Client: The target is a helix-turn-helix domain-containing protein from Actinomycetes: MVAADYTPAQVAQRLRMSRTHLYKLLDSGQIPSHSVGRDRRVSGRDVVAFERRRQEERRALAERFASAEAIRRGAVEELAAEP

The starting binder is: GKSFLEILREIVENDDDFEEDERPFFERSEEEQQKEIKRLAKSGKKEEAARKFGRVAFFKFRKEAKKIVPLDKEEEKELFVLAMRLFIERLAKQ

Structure prediction before any mutation:
């Protein structure tokens, strides 16, 4: 993956997203792309970089959500308590 | 009885819109929702409390998740369960 250029369809499959959503990311520049004639291509380096950023964002979301709920939701202590 | 995490996993697997009879609860403020959840838990209705908590929490989580790179449904469910496991771990340390 890293050393080659990939089509949007291949990228969407790897990233497990719809082609519609992928094109939004390409059009906004969140995933860099380039043209080969009328076709669009994405470098493997950029796919890997995006995957890394996505994984970091997902983990951060889970941690942020967990921290906010724990701090503000004292009521759930009784729900999480073991017998 | 089912554990809290077991109930949460059931909620994400049944990924429903709230029922019409649940609408008044979901239209309440977060403070009012928390009070009702706490009341149910203290009265011994822990499964009902956990389900109400889980549905609100999953709705909030999905709203936040849509702000970043889209997840497929299975990734979204797994990430929510991870978030709730981290949440429980933080409670255990307090």
């Amino acid at each position: 993956m890293v050393a080659a250029d990939y089509t949007p369809a291949q990228v969407a499959q790897r990233l497990r997203m719809s082609r519609t959503h992928l094109y939004k990311l390409l059009d906004s520049g969140q995933i860099p792309s380039h043209s080969v004639g009328r076709d669009r291509r994405v470098s493997g380096r950029d796919v890997v970089a995006f995957e890394r950023r996505r994984q970091e964002e997902r983990r951060a979301l889970a941690e942020r959500f967990a921290s906010a709920e724990a701090i503000r939701r004292g009521a759930v202590e009784e729900l999480a308590a073991e017998p | 009885g089912k554990s809290f995490l077991e109930i949460l996993r059931e909620i994400v697997e049944n990924d429903d819109d709230f029922e019409e009879d649940e609408r008044p609860f979901f239209e309440r403020s977060e403070e009012e929702q928390q009070k009702e959840i706490k009341r149910l838990a203290k009265s011994g209705k822990k499964e009902e409390a956990a389900r109400k908590f889980g549905r609100v929490a999953f709705f909030k989580f999905r709203k936040e998740a849509k702000k970043i790179v889209p997840l497929d449904k299975e990734e979204e469910k797994e990430l929510f369960v991870l978030a709730m496991r981290l949440f429980i771990e933080r409670l255990a340390k307090q």

All structures and binding effects here are computational predictions, with no experimental measurements behind them.

Would A50I+P70L be expected to raise or lower binding?

Consultant: Raise it, most likely. The start has no reliable pose, whereas now I50 in binder helix 4 meets target L79, and the binder's loop residue L70 meets target L25. These hydrophobic contacts may anchor two separate spots. This candidate becomes the current lead.

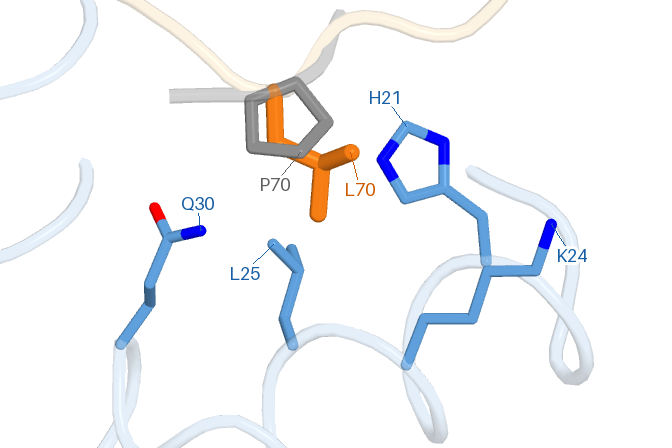
P70L near target H21, K24, L25 and Q30, with the old binder overlaid on the new pose, the old side chain gray, the new orange and the target blue. Only one of the repeated predictions is pictured each time, with dashes for its possible hydrogen bonds; the text follows the consensus of the predictions, so the two can differ.

Client: Does L79T+L86F favour or disfavour binding?

Consultant: It favours predicted binding, and both helix 5 edits carry forward. Binder T79 keeps leucine's contact with target R58, adds a hydrogen bond to it and reaches target L61. The broader F86 extends from target A62 and E63 to R59. Either could account for the gain.

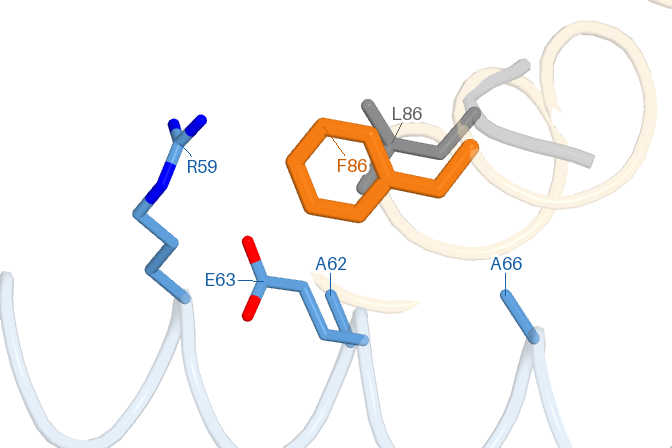
L86F beside target R59, A62, E63 and A66.

Client: Is binding worse or better with F4W+D72A?

Consultant: Far worse in the prediction, with no dependable pose, so the current lead stays. Binder F4 in helix 1 had touched target A80, and loop residue D72 target H21. Tryptophan may be too bulky, or alanine may unsettle the loop.

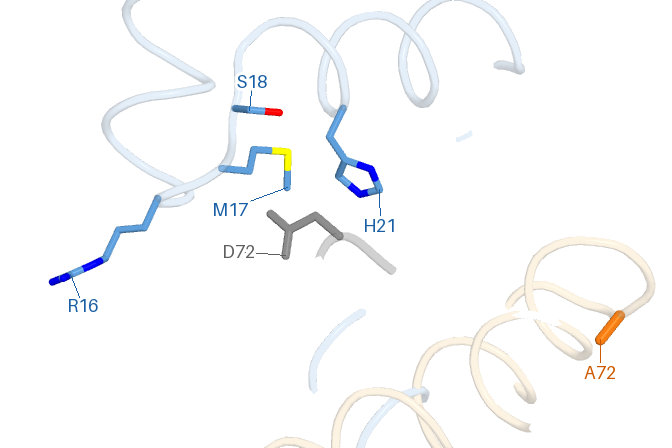
D72A overlaid on the earlier pose, near target R16, M17, S18 and H21.

Client: Is E30D+E78Y likely to strengthen binding?

Consultant: No, it is probably neutral, and neither edit is kept. In binder helix 3, the shorter D30 loses the salt bridge to target R72. Binder Y78 rests against target R58, which glutamate only grazed. Gains and losses, including others around R58, may cancel.

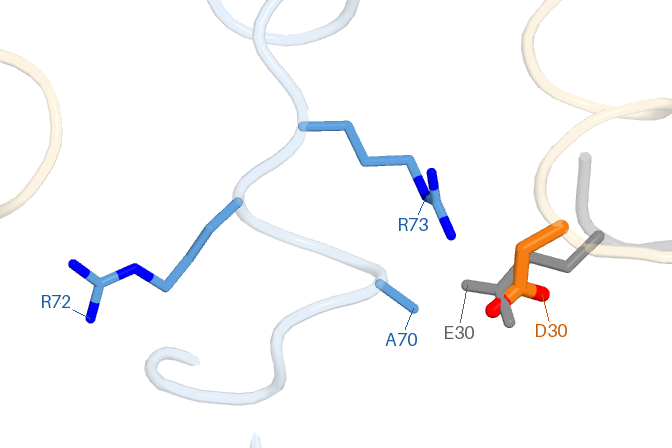
E30D near target A70, R72 and R73.

Client: Is F53L+A83E tolerated without loss of affinity?

Consultant: No, predicted affinity falls sharply and no reliable pose remains, so both are dropped. Binder F53 in helix 4 had covered target V76, while A83 in helix 5 sat against target A62 and F65. Shrinking the first could leave a gap, and a charge at the second could be costly to bury.

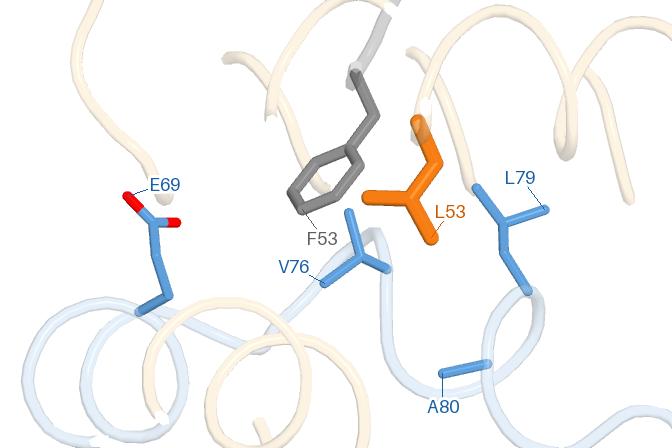
F53L overlaid on the earlier pose, near target E69, V76, L79 and A80.

Client: How would you tag E78Q+L82F: better, worse or tie?

Consultant: Worse, as modelled, so the current lead stands. Binder Q78 still only brushes target R58, and F82 meets target A62 as leucine did. Binder A41 loses target L79 and binder A83 loses target F65, so the larger ring may be shifting the fit.

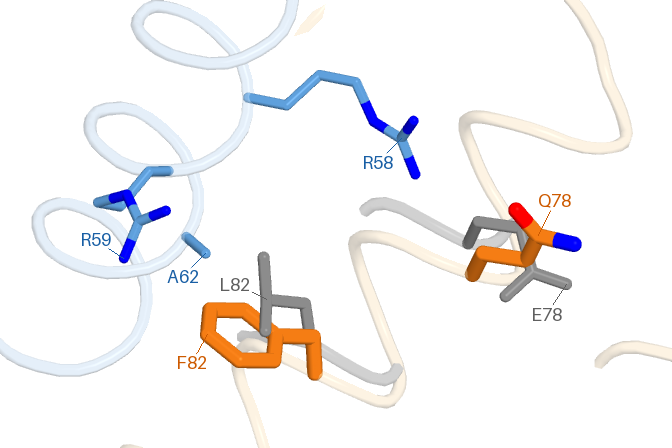
L82F and E78Q beside target R58, R59 and A62.

Client: Should K60E+V69I raise or lower binding?

Consultant: Neither; predicted binding is about unchanged, and the pair is set aside. In binder helix 4, E60 still touches target F65, giving up lysine's salt bridge to target E69 but also its repulsion from R72. The binder's loop residue I69 sits more firmly on target R54 and E57, without net benefit.

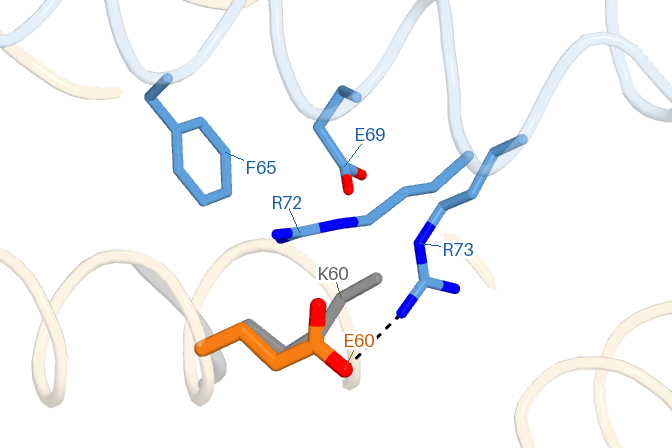
K60E among target F65, E69, R72 and R73.

Client: What is your view of Q34D+D72S?

Consultant: It favours binding in the model and becomes the current lead. Binder D34 in helix 3 trades a hydrogen bond to the target's R72 backbone for a salt bridge with R73 and contact with A75. Binder S72 keeps target H21, adds a backbone hydrogen bond to it and touches M17. Charge pairing and a better-seated loop may both contribute.

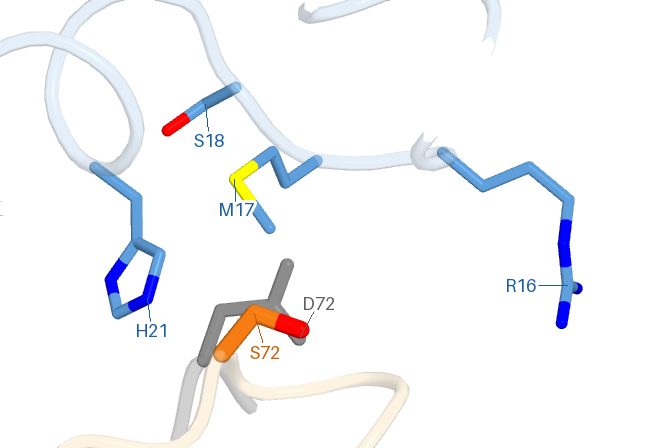
D72S beside target R16, M17, S18 and H21.

Client: Is binding worse or better with F80W?

Consultant: Worse, by prediction, so phenylalanine stays. Binder F80 in helix 5 lies against target F65, whereas tryptophan hardly reaches it. The bigger ring presumably cannot settle into the same position.

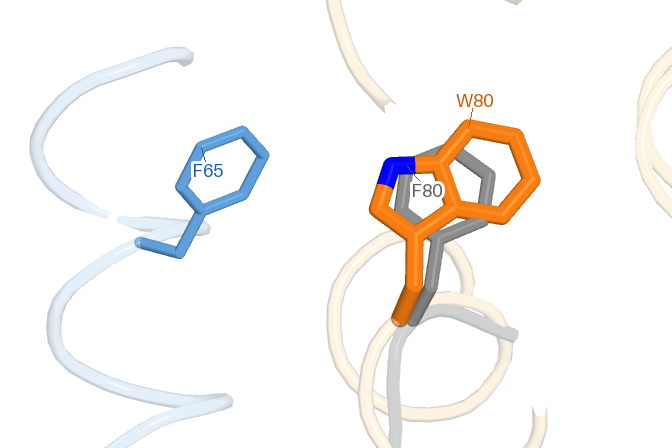
F80W beside target F65.

Client: Is R90K likely to strengthen binding?

Consultant: Yes, likely, and it joins the current lead. Binder K90 in helix 5 retains arginine's hydrogen bond to target S67 and its contacts with S67 and A70, adding A66 and a salt bridge to E63. The charge is unchanged, so the slimmer lysine seems to place it better.

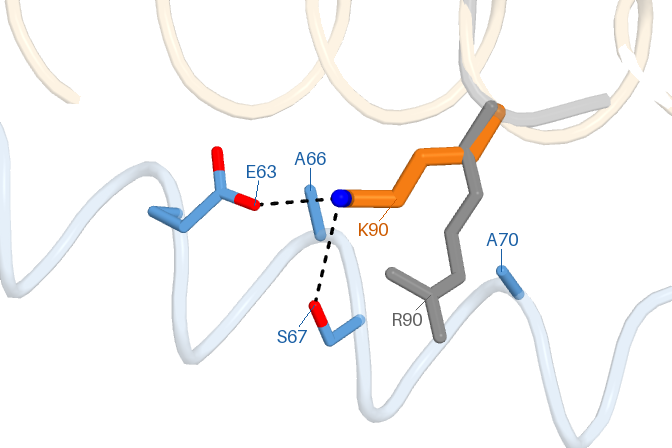
R90K among target E63, A66, S67 and A70.

Client: Is E30K+F61L tolerated without loss of affinity?

Consultant: No, computed affinity drops, and neither is kept. Binder K30 still touches target R72 but replaces a salt bridge with like charges. In helix 4, the binder's smaller L61 keeps target F65 and loses target L61. Either loss could matter.

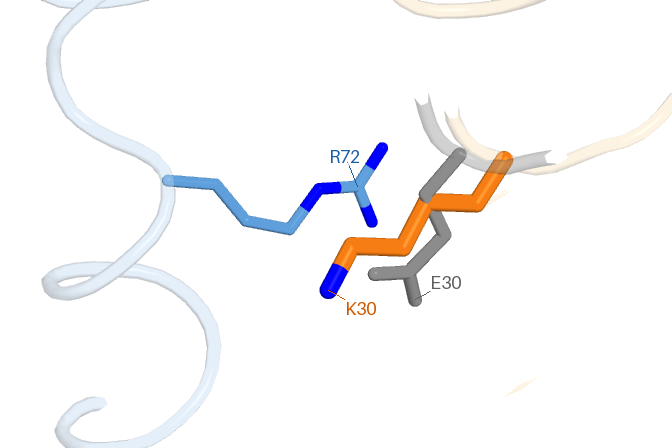
E30K beside target R72.

Client: Better, worse or tie for E75W+L91M?

Consultant: Far worse, as predicted, so both helix 5 edits are discarded. Binder W75 adds target L61 but forfeits the salt bridge to target R54, while M91 adds target A80 to A70 and E77. The binder's loop also loses contacts with target R54 and R58, suggesting that tryptophan disturbs it.

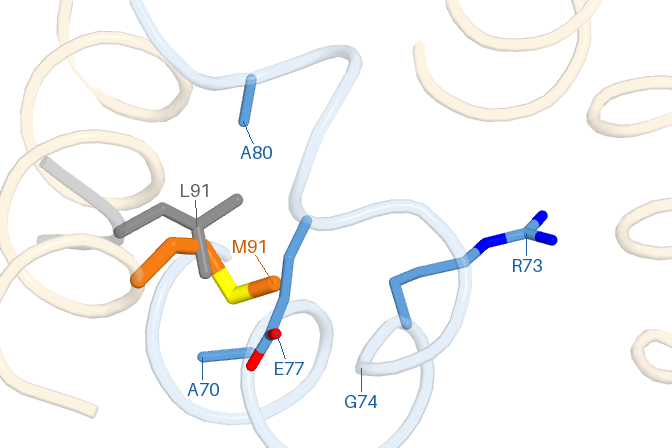
L91M near target A70, R73, G74, E77 and A80.

Client: Would you expect A49L to raise or lower binding?

Consultant: Lower it, most likely, so alanine stays. Both side chains reach target L79 from binder helix 4, but with leucine, binder F53 moves from target V76 to L79 and binder K46 loses L79. The extra bulk seems to displace its neighbours.

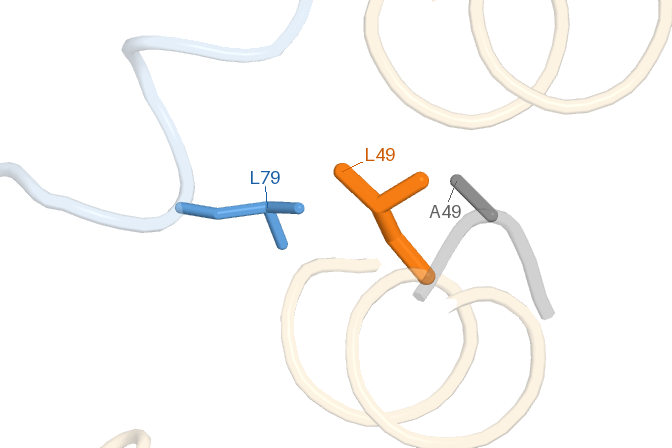
A49L beside target L79.

Client: Does F87L favour or disfavour binding?

Consultant: It does neither in the prediction, and the current lead keeps F87. From binder helix 5, leucine meets the same target A66, E69, A70 and V76, so an aromatic ring appears unnecessary here.

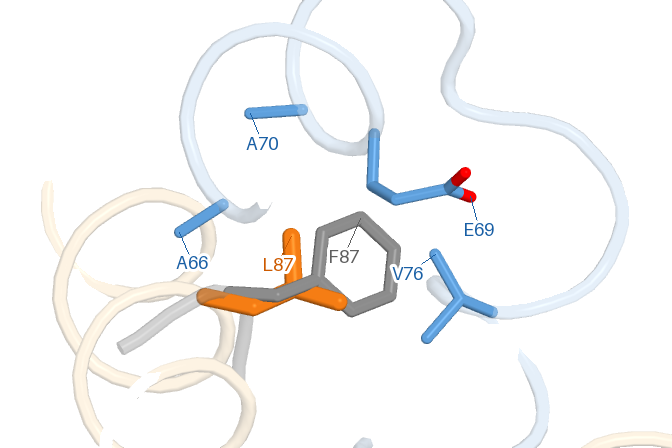
F87L among target A66, E69, A70 and V76.

Client: Is binding worse or better with S72Q+T79E?

Consultant: Far worse, as computed, with no trustworthy pose, so neither carries forward. Binder S72 had touched target H21, and T79 had hydrogen-bonded to target R58 while touching L61. Both replacements are longer and may not fit, even though glutamate could in principle pair with arginine.

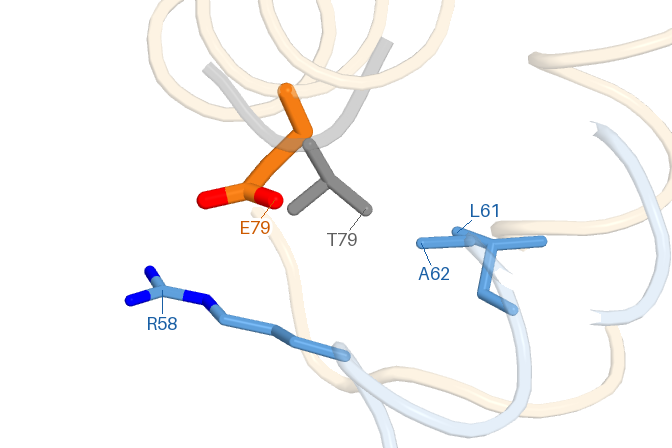
T79E overlaid on the earlier pose, near target R58, L61 and A62.

Client: Is K60W+M84W likely to strengthen binding?

Consultant: No, it probably weakens it, and both are dropped. Binder W60 has no stable target contact, losing lysine's hold on target F65 and E69. Binder W84 in helix 5 adds target V76 to F65, but binder K90 loses its hydrogen bond to target S67. Two large rings may distort the fit.

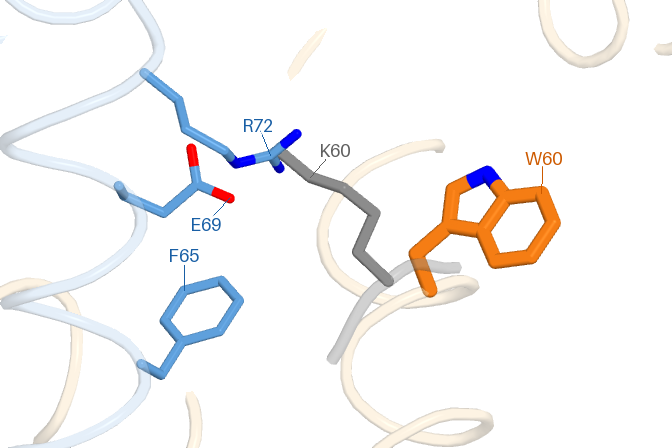
K60W near target F65, E69 and R72.

Client: Which design comes out best, and what does this target want?

Consultant: The best carries A50I+P70L+L79T+L86F+Q34D+D72S+R90K, and its predicted binding is far better than the start's: GKSFLEILREIVENDDDFEEDERPFFERSEEEQDKEIKRLAKSGKKEEAIRKFGRVAFFKFRKEAKKIVLLSKEEEKETFVLAMRFFIEKLAKQ

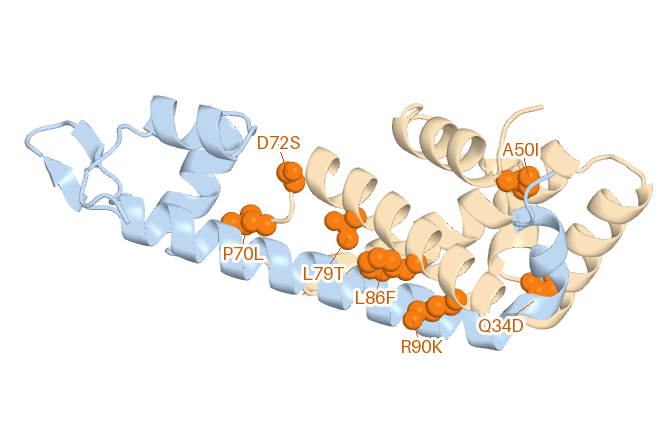
The whole final complex, with the target pale blue, the binder pale orange and side chains that differ from the start as orange spheres.

Consultant: The predictions favour hydrophobic cover along the target's helical face: binder I50 and F53 over target L79 and V76, binder F61, A83 and M84 around target F65, and binder F86 and F87 along target R59 to A70. Leucine also serves at 87, while small alanine suits 49. In the binder's loop, L70 meets target K24 and L25, and compact S72 meets H21.

They also favour well-placed polar partners: binder E75 for target R54, binder T79 for R58, binder K90 for E63 and S67, and binder D34, which in this design pairs with target R72.

They disfavour leucine at binder 49 and tryptophan at 80. Every other candidate introducing tryptophan also fares worse, as do those with glutamate at binder 79 or 83 or lysine at 30, though paired edits leave the blame uncertain.